# Side-chain recognition between a minibinder and a Flavobacteriaceae histidine kinase

The target is a histidine kinase from Flavobacteriaceae, and the chain shown may be just one of its domains.

Target sequence: MEHVVDLAYLNDISGGNELVRNKFLQVVKVEFPQEKAAYFDLMKSKKNKEAAELVHKIKNKFGILGLNNGYQIAVDYEEGLKVEDYSLKTNFETVLTVVSNYIQKI

The site is almost entirely helical. It joins target residues between Y9 and V27, including the loop residue N17, with a second group between N60 and D76. The binder has 81 residues and presents two helices to this surface.

Starting binder: DDDDDDDDDDDDDERDRLRRINRKLVFRYDLLFWMIRILLGEIDDGDDDNAEEIRFFIRFLIIRLFAAARLAGQIREILRQ

Computed backbone of the complex, before any changes:
Amino acid sequence: MEHVVDLAYLNDISGGNELVRNKFLQVVKVEFPQEKAAYFDLMKSKKNKEAAELVHKIKNKFGILGLNNGYQIAVDYEEGLKVEDYSLKTNFETVLTVVSNYIQKI
Amino acid sequence: DDDDDDDDDDDDDERDRLRRINRKLVFRYDLLFWMIRILLGEIDDGDDDNAEEIRFFIRFLIIRLFAAARLAGQIREILRQ
């Protein structure tokens, strides 16, 4: 499954207001690296409920970046973690990489 | 003639389309709610020069949130049947 950043939704909802648009991109750039790192630490420690809380926060960054399939993966994976279902772990972590590569460019 | 099977799929296809639309609306509802929280935090952090502009966009997002929630509710009612 391909995951491509698309700012069409953010641009539309910002309505040409650069303050709003830049605020959300700044939130992603500032918060995502810390949330990604925390997610991996919690998974290493097998703290599934706390990892699910990070997935919950991270999925909003997928949403603002137009990663709609990635967002749905995160929704399902968050619930899966609560019951030790790791079937979407690799899919979710692939989307993390897409976001990491993107924010290096902005 | 047995070619009418495609016509019978129209109702099932429409329900599947409505389910996909509903999942997208739930996604937009959650995202809009998160965006509103972020902008409210910006006002609380004391950015007075931009506060009125940010309040305008909070109202805009709230209107879109209610519109999405209403449509999602209508779709769920159709699918419940």
């Amino acid at each position: 499954m391909e995951h491509v950043v698309d700012l069409a939704y953010l641009n539309d909802i910002s309505g040409g207001n650069e303050l709003v648009r830049n605020k959300f991109l700044q939130v992603v750039k500032v918060e995502f690296p810390q949330e990604k790192a925390a997610y991996f630490d919690l998974m290493k420690s097998k703290k599934n409920k706390e990892a699910a809380e990070l997935v919950h926060k991270i999925k909003n960054k997928f949403g603002i970046l137009g990663l709609n399939n990635g967002y749905q993966i995160a929704v399902d994976y968050e619930e899966g973690l609560k019951v030790e279902d790791y079937s979407l772990k690799t899919n979710f972590e692939t989307v993390l990489t897409v976001v990491s590569n993107y924010i290096q460019k902005i | 003639d047995d070619d009418d099977d495609d016509d019978d799929d129209d109702d099932d296809d429409e329900r599947d389309r409505l389910r996909r639309i509903n999942r997208k609306l739930v996604f937009r509802y959650d995202l809009l709610f998160w965006m509103i929280r972020i902008l409210l935090g910006e006002i609380d952090d004391g950015d007075d020069d931009n506060a009125e502009e940010i309040r305008f966009f909070i109202r805009f997002l709230i209107i879109r949130l209610f519109a999405a929630a209403r449509l999602a509710g209508q779709i769920r009612e159709i699918l419940r049947q």

All structures and changes in binding described here are computational predictions, untested by experiment. Each variant is made from, and compared with, the best design so far, called the incumbent.

## 1. Positions 24, 47 and 57

Three binder swaps, K to L at position 24, D to N at position 47 and F to Q at position 57, are together predicted to be beneficial, and all carry forward. Positions 24, in the first helix, and 47, in a loop, have no lasting target contact before or after.

On the second helix, F57 lies against target S14, N17 and V20. Glutamine keeps S14 and V20 and adds a hydrogen bond to the target's I13 backbone. Elsewhere, binder F27, L32 and E53 lose contacts with target G63, I13 and N17, respectively. No single swap can be credited.

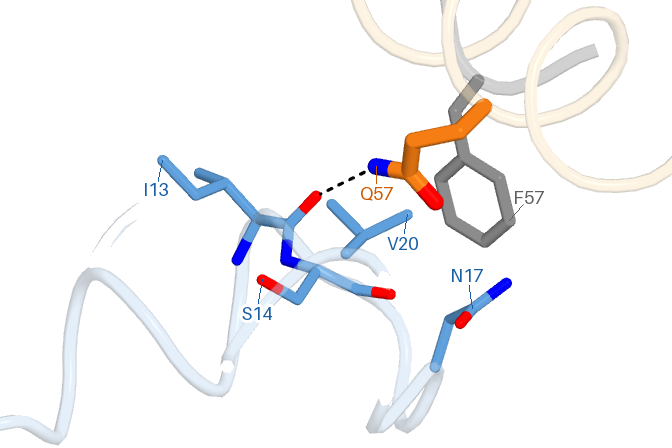
F to Q at position 57 near target I13, S14, N17 and V20, with the old side chain gray, the new one orange and target residues blue. Each close-up shows one of several predicted models, with close polar atoms joined by dashes; a bond that most other predictions lack is treated as absent in the text.

## 2. Position 32

Swapping L to Y at position 32 lowers predicted affinity. Either side chain only grazes target Y9 from the first helix. Binder R28 gains a hydrogen bond to target N68, and Q57 shifts its bond to the backbone of target S14, but binder L31 and W34 both lose target I64. The larger ring may disturb neighboring packing.

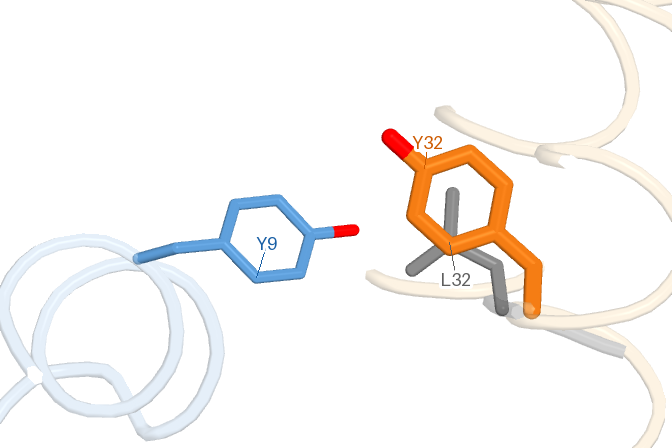
L to Y at position 32, beside target Y9.

## 3. Position 61

Changing L to E at position 61 is predicted to be strongly deleterious. The leucine, on the second helix, merely brushes target I13, and the variant cannot be placed reliably on the target. A charge may be costly beside hydrophobic I13 or may unsettle the binder's fold, but the contacts cannot decide this.

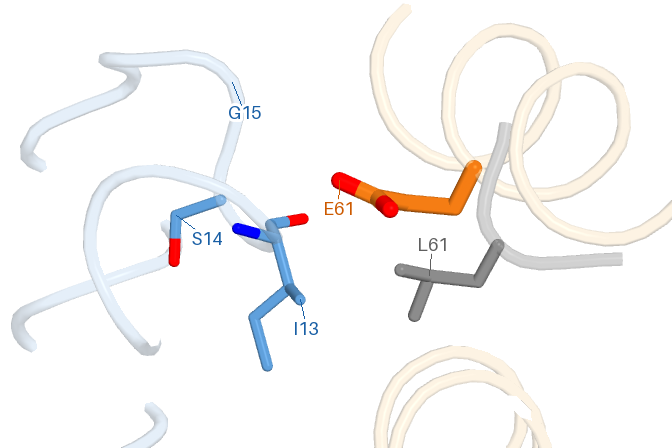
L to E at position 61, with target I13, S14 and G15.

## 4. Position 27

The variant with F to M at position 27 outperforms in silico and becomes the incumbent. On the first helix, F27 contacts target Y71, Q72 and V75, and its backbone hydrogen-bonds to Y71. Methionine instead rests against N68 and Y71, while binder E53 regains its bond to target N17. A flexible thioether may fit this surface more easily than a rigid ring.

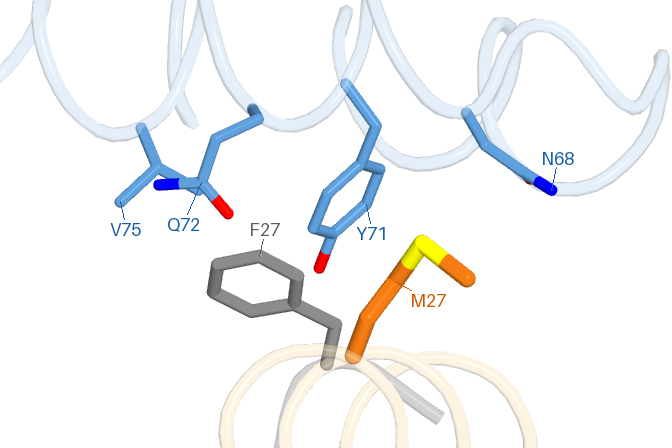
F to M at position 27, with target N68, Y71, Q72 and V75.

## 5. Position 14

The swap of E to Y at position 14 is predicted to be neutral and is not kept. This first-helix position makes no sustained target contact with either residue, which probably explains its indifference.

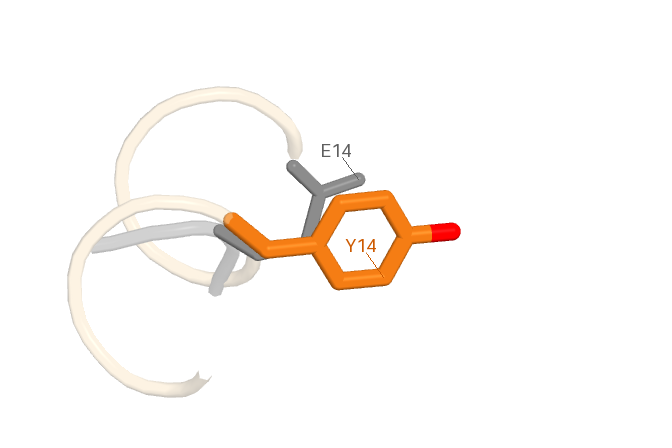
E to Y at position 14, with no target residue near enough to draw.

## 6. Positions 23, 31 and 39

Combining R to Y at position 23, L to V at position 31 and L to F at position 39 gives lower predicted affinity. Yet all three first-helix positions gain contact. Y23 leans on target Q72, which arginine only skims in this model. V31 meets target Y9, G63 and I64, where leucine meets N60 and G63. F39 extends beyond target F24 to V20 and K23.

The contacts neither explain the decline nor identify the responsible swap. Touching more of the target need not improve the prediction.

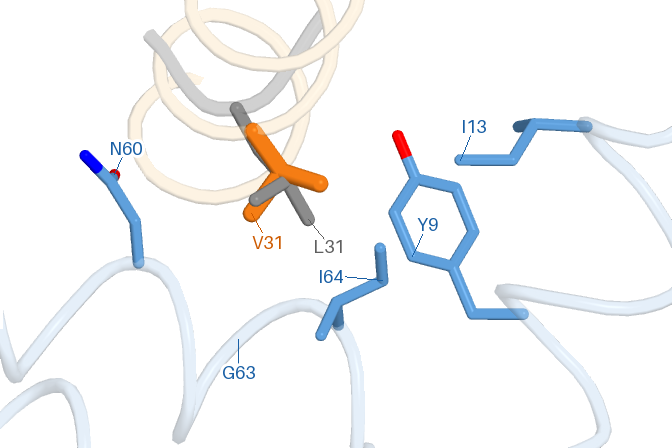
L to V at position 31, with target Y9, I13, N60, G63 and I64.

## 7. Position 31

With L to I at position 31, predicted affinity is essentially unchanged, so leucine stays. Isoleucine retains target G63 and trades N60 for Y9, while binder D30 gains a hydrogen bond to target Y71. Because glycine has no side chain, the surface at G63 plausibly has room for either aliphatic isomer.

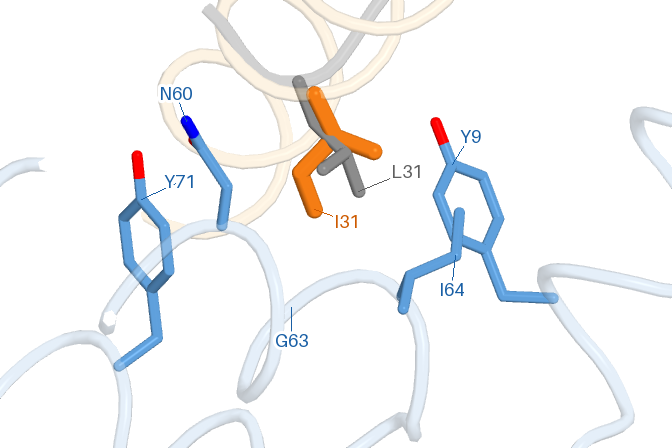
L to I at position 31, with target Y9, N60, G63, I64 and Y71.

## 8. Position 57

Reverting Q to F at position 57 is predicted to be neutral, and glutamine remains. The ring gives up the hydrogen bond to the target's I13 backbone, keeps S14 and V20, and adds N17. That bond therefore appears replaceable here, a caution against assigning the first variant's gain to it.

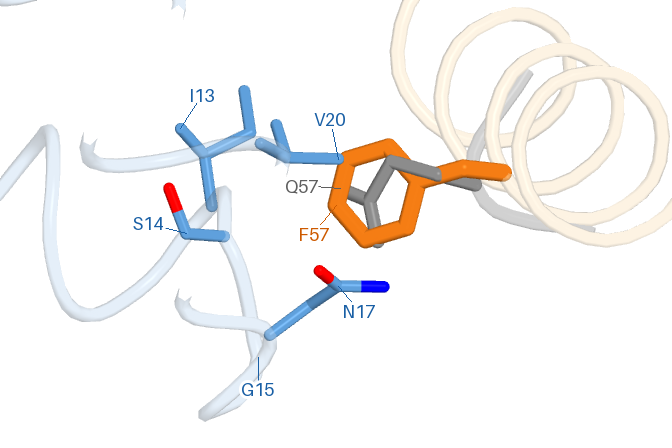
Q to F at position 57, with target I13, S14, G15, N17 and V20.

## 9. Position 28

A swap of R to K at position 28 underperforms in silico. Both positively charged side chains reach from the first helix to lie against target Y9. No contact changes to account for the loss.

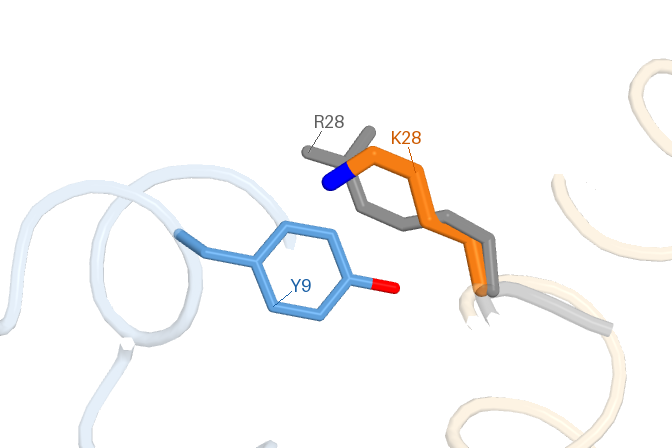
R to K at position 28, beside target Y9.

## 10. Position 28

A swap of R to Q at position 28 raises predicted affinity and carries forward. Glutamine preserves the packing against target Y9 and adds a hydrogen bond to it. Binder M35 also gains target Y9 and I38 gains target V27, although M27 loses target N68. A neutral amide may suit the tyrosine hydroxyl better than either of the longer, charged side chains.

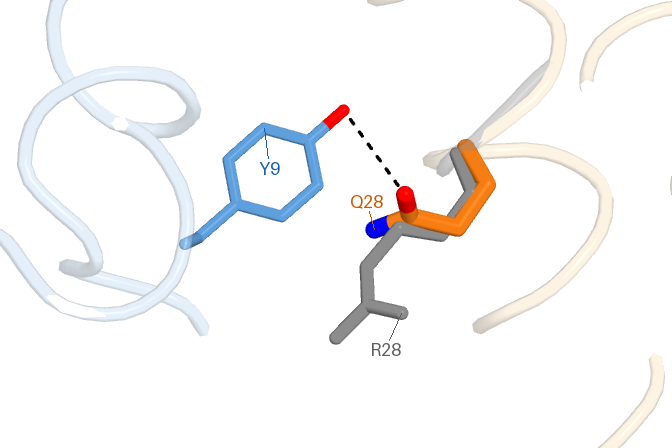
R to Q at position 28, beside target Y9.

## 11. Position 39

Changing L to H at position 39 is predicted to be deleterious. Both residues touch target F24, but the more polar imidazole is probably a poorer partner for that nonpolar ring. Farther along the helix, binder R23 loses the incumbent's polar links to target Q72 and D76, and Q28 loses its bond to target Y9. New contacts elsewhere apparently do not compensate.

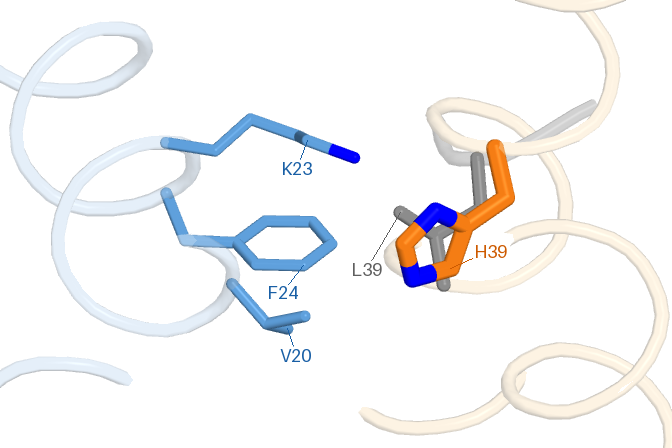
L to H at position 39, with target V20, K23 and F24.

## 12. Position 27

For M to L at position 27, predicted affinity is lower. Leucine keeps target Y71, hydrogen-bonds to it through the backbone and adds V75, while binder M35 loses target Y9. The arrangement resembles that of the earlier phenylalanine, suggesting that methionine's slender, unbranched shape matters beyond hydrophobicity alone.

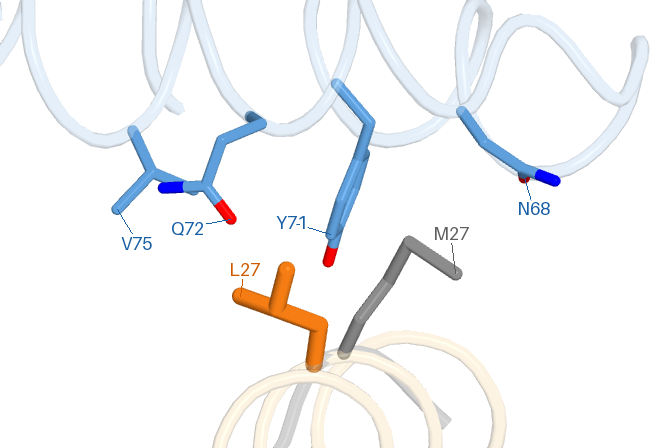
M to L at position 27, with target N68, Y71, Q72 and V75.

## 13. Position 23

The variant with R to M at position 23 underperforms by a wide margin in silico. In the incumbent, arginine lies along target Q72, hydrogen-bonds to it and forms a salt bridge with target D76. Methionine preserves only the packing. With no other contacts changing, the loss of the charged, hydrogen-bonding guanidinium group is the likely cause.

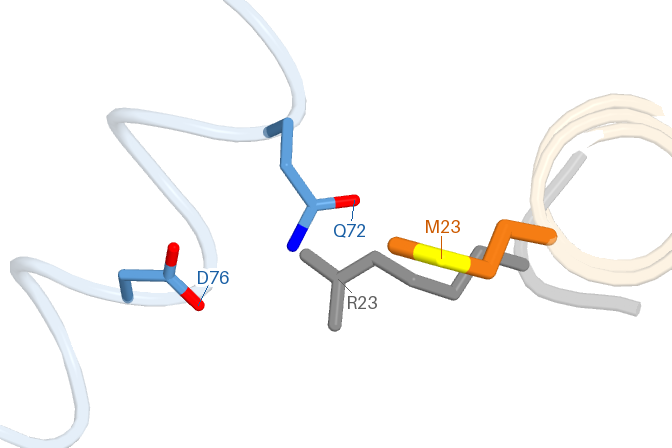
R to M at position 23, with target Q72 and D76.

## 14. Position 53

Swapping E to Q at position 53 leaves predicted affinity about level, and the incumbent stands. Glutamate, on the second helix, touches and hydrogen-bonds to target N17, whereas glutamine scarcely reaches it. This bond seems to contribute little, perhaps because water can replace it.

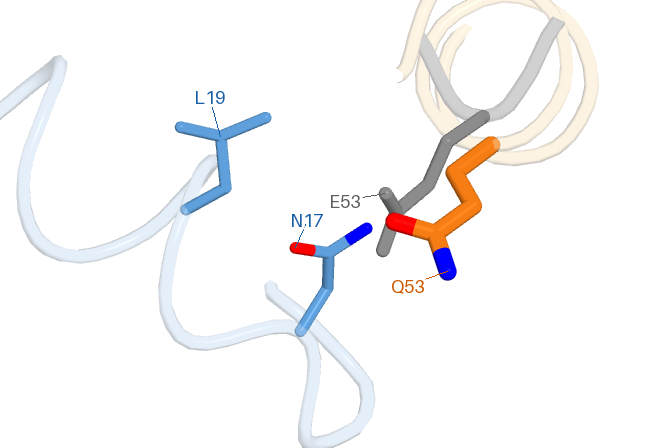
E to Q at position 53, with target N17 and L19.

## 15. Positions 28, 53 and 60

Together, Q to T at position 28, E to G at position 53 and F to M at position 60 are predicted to be deleterious. Threonine loses both the bond and the packing with target Y9, and glycine hardly touches target N17. On the second helix, M60 lacks the phenylalanine's contact with target I13. Binder R23 also loses its hydrogen bond to target Q72. Any of these losses could contribute, as could glycine's tendency to weaken helices.

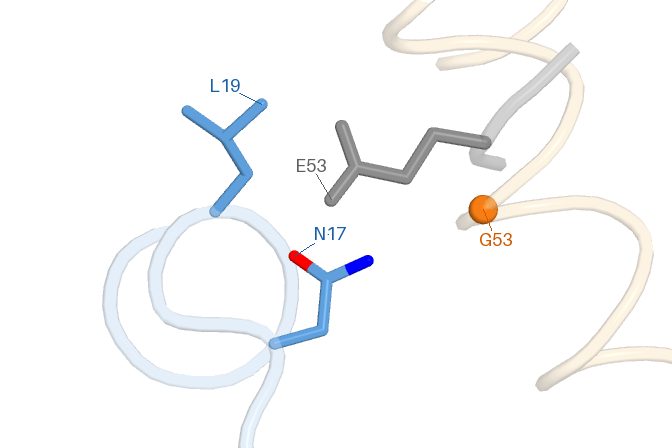
E to G at position 53, with target N17 and L19.

## 16. Position 57

The variant with Q to E at position 57 roughly matches the incumbent in silico and is not adopted. Glutamate stays against target S14 and V20 but cannot donate glutamine's hydrogen bond to the I13 backbone. All three residues tried here share that packing, which may be why they fare alike.

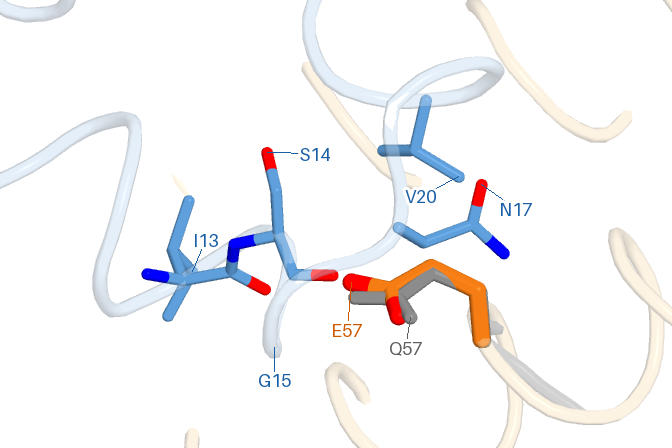
Q to E at position 57, with target I13, S14, G15, N17 and V20.

## 17. Position 31

Changing L to K at position 31 lowers predicted affinity. In the incumbent, leucine sits among target Y9, N60, G63 and Y71; lysine retains only the tyrosines. Binder Q28 also parts from target Y9, and R23 loses its bond to target Q72. A charged tip appears poorly suited to a space that accepts leucine or isoleucine.

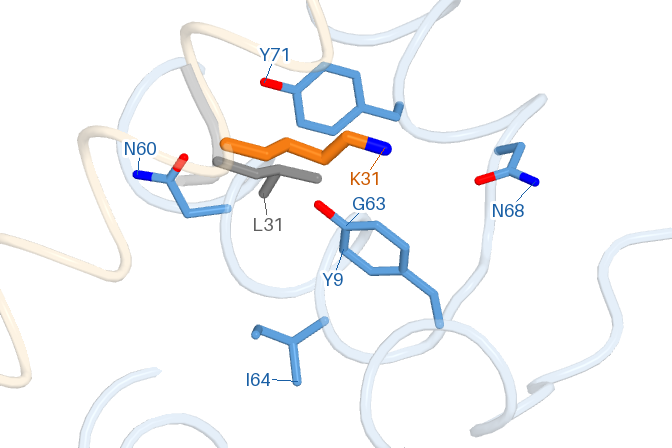
L to K at position 31, with target Y9, N60, G63, I64, N68 and Y71.

## The final design and what the target favors

The best design is variant 10, with predicted binding far better than the start. It carries L24, M27, Q28, N47 and Q57, and its interface is modelled with confidence.

Final binder: DDDDDDDDDDDDDERDRLRRINRLLVMQYDLLFWMIRILLGEIDDGNDDNAEEIRFQIRFLIIRLFAAARLAGQIREILRQ

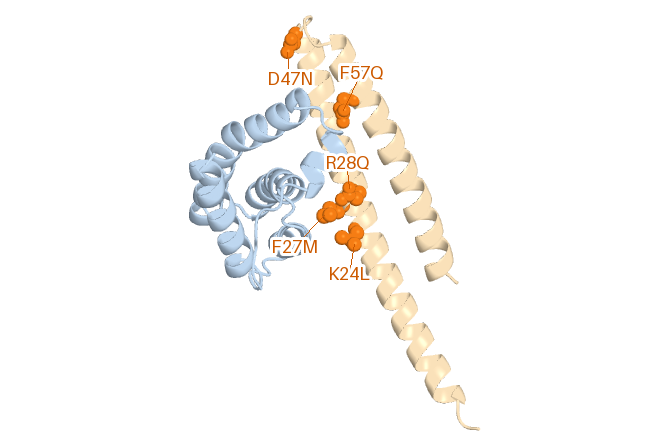
The final complex, with the target pale blue, the binder pale orange and side chains that differ from the start as orange spheres.

The predictions favor a hydrophobic first-helix face flanked by polar partners. On the binder, this means arginine at 23 for target Q72 and D76, flexible methionine at 27 for target Y71, and glutamine at 28 for target Y9. Leucine or isoleucine suits position 31 over target G63, and leucine suits 39 against target F24.

Binder W34, M35 and I38 cover the target's hydrophobic I13, F24, V27 and I64, with binder F60 also meeting I13. Binder E42 and R64 form salt bridges with target K23 and D12, respectively. None of these binder residues is varied alone, so their value is inferred from the model. Position 53 tolerates glutamate or glutamine, and 57 accepts either of those or phenylalanine.

The predictions most strongly disfavor glutamate in place of binder L61 and methionine in place of R23. They also argue against lysine at 28 or 31, leucine or phenylalanine at 27, tyrosine at 32 and histidine at 39.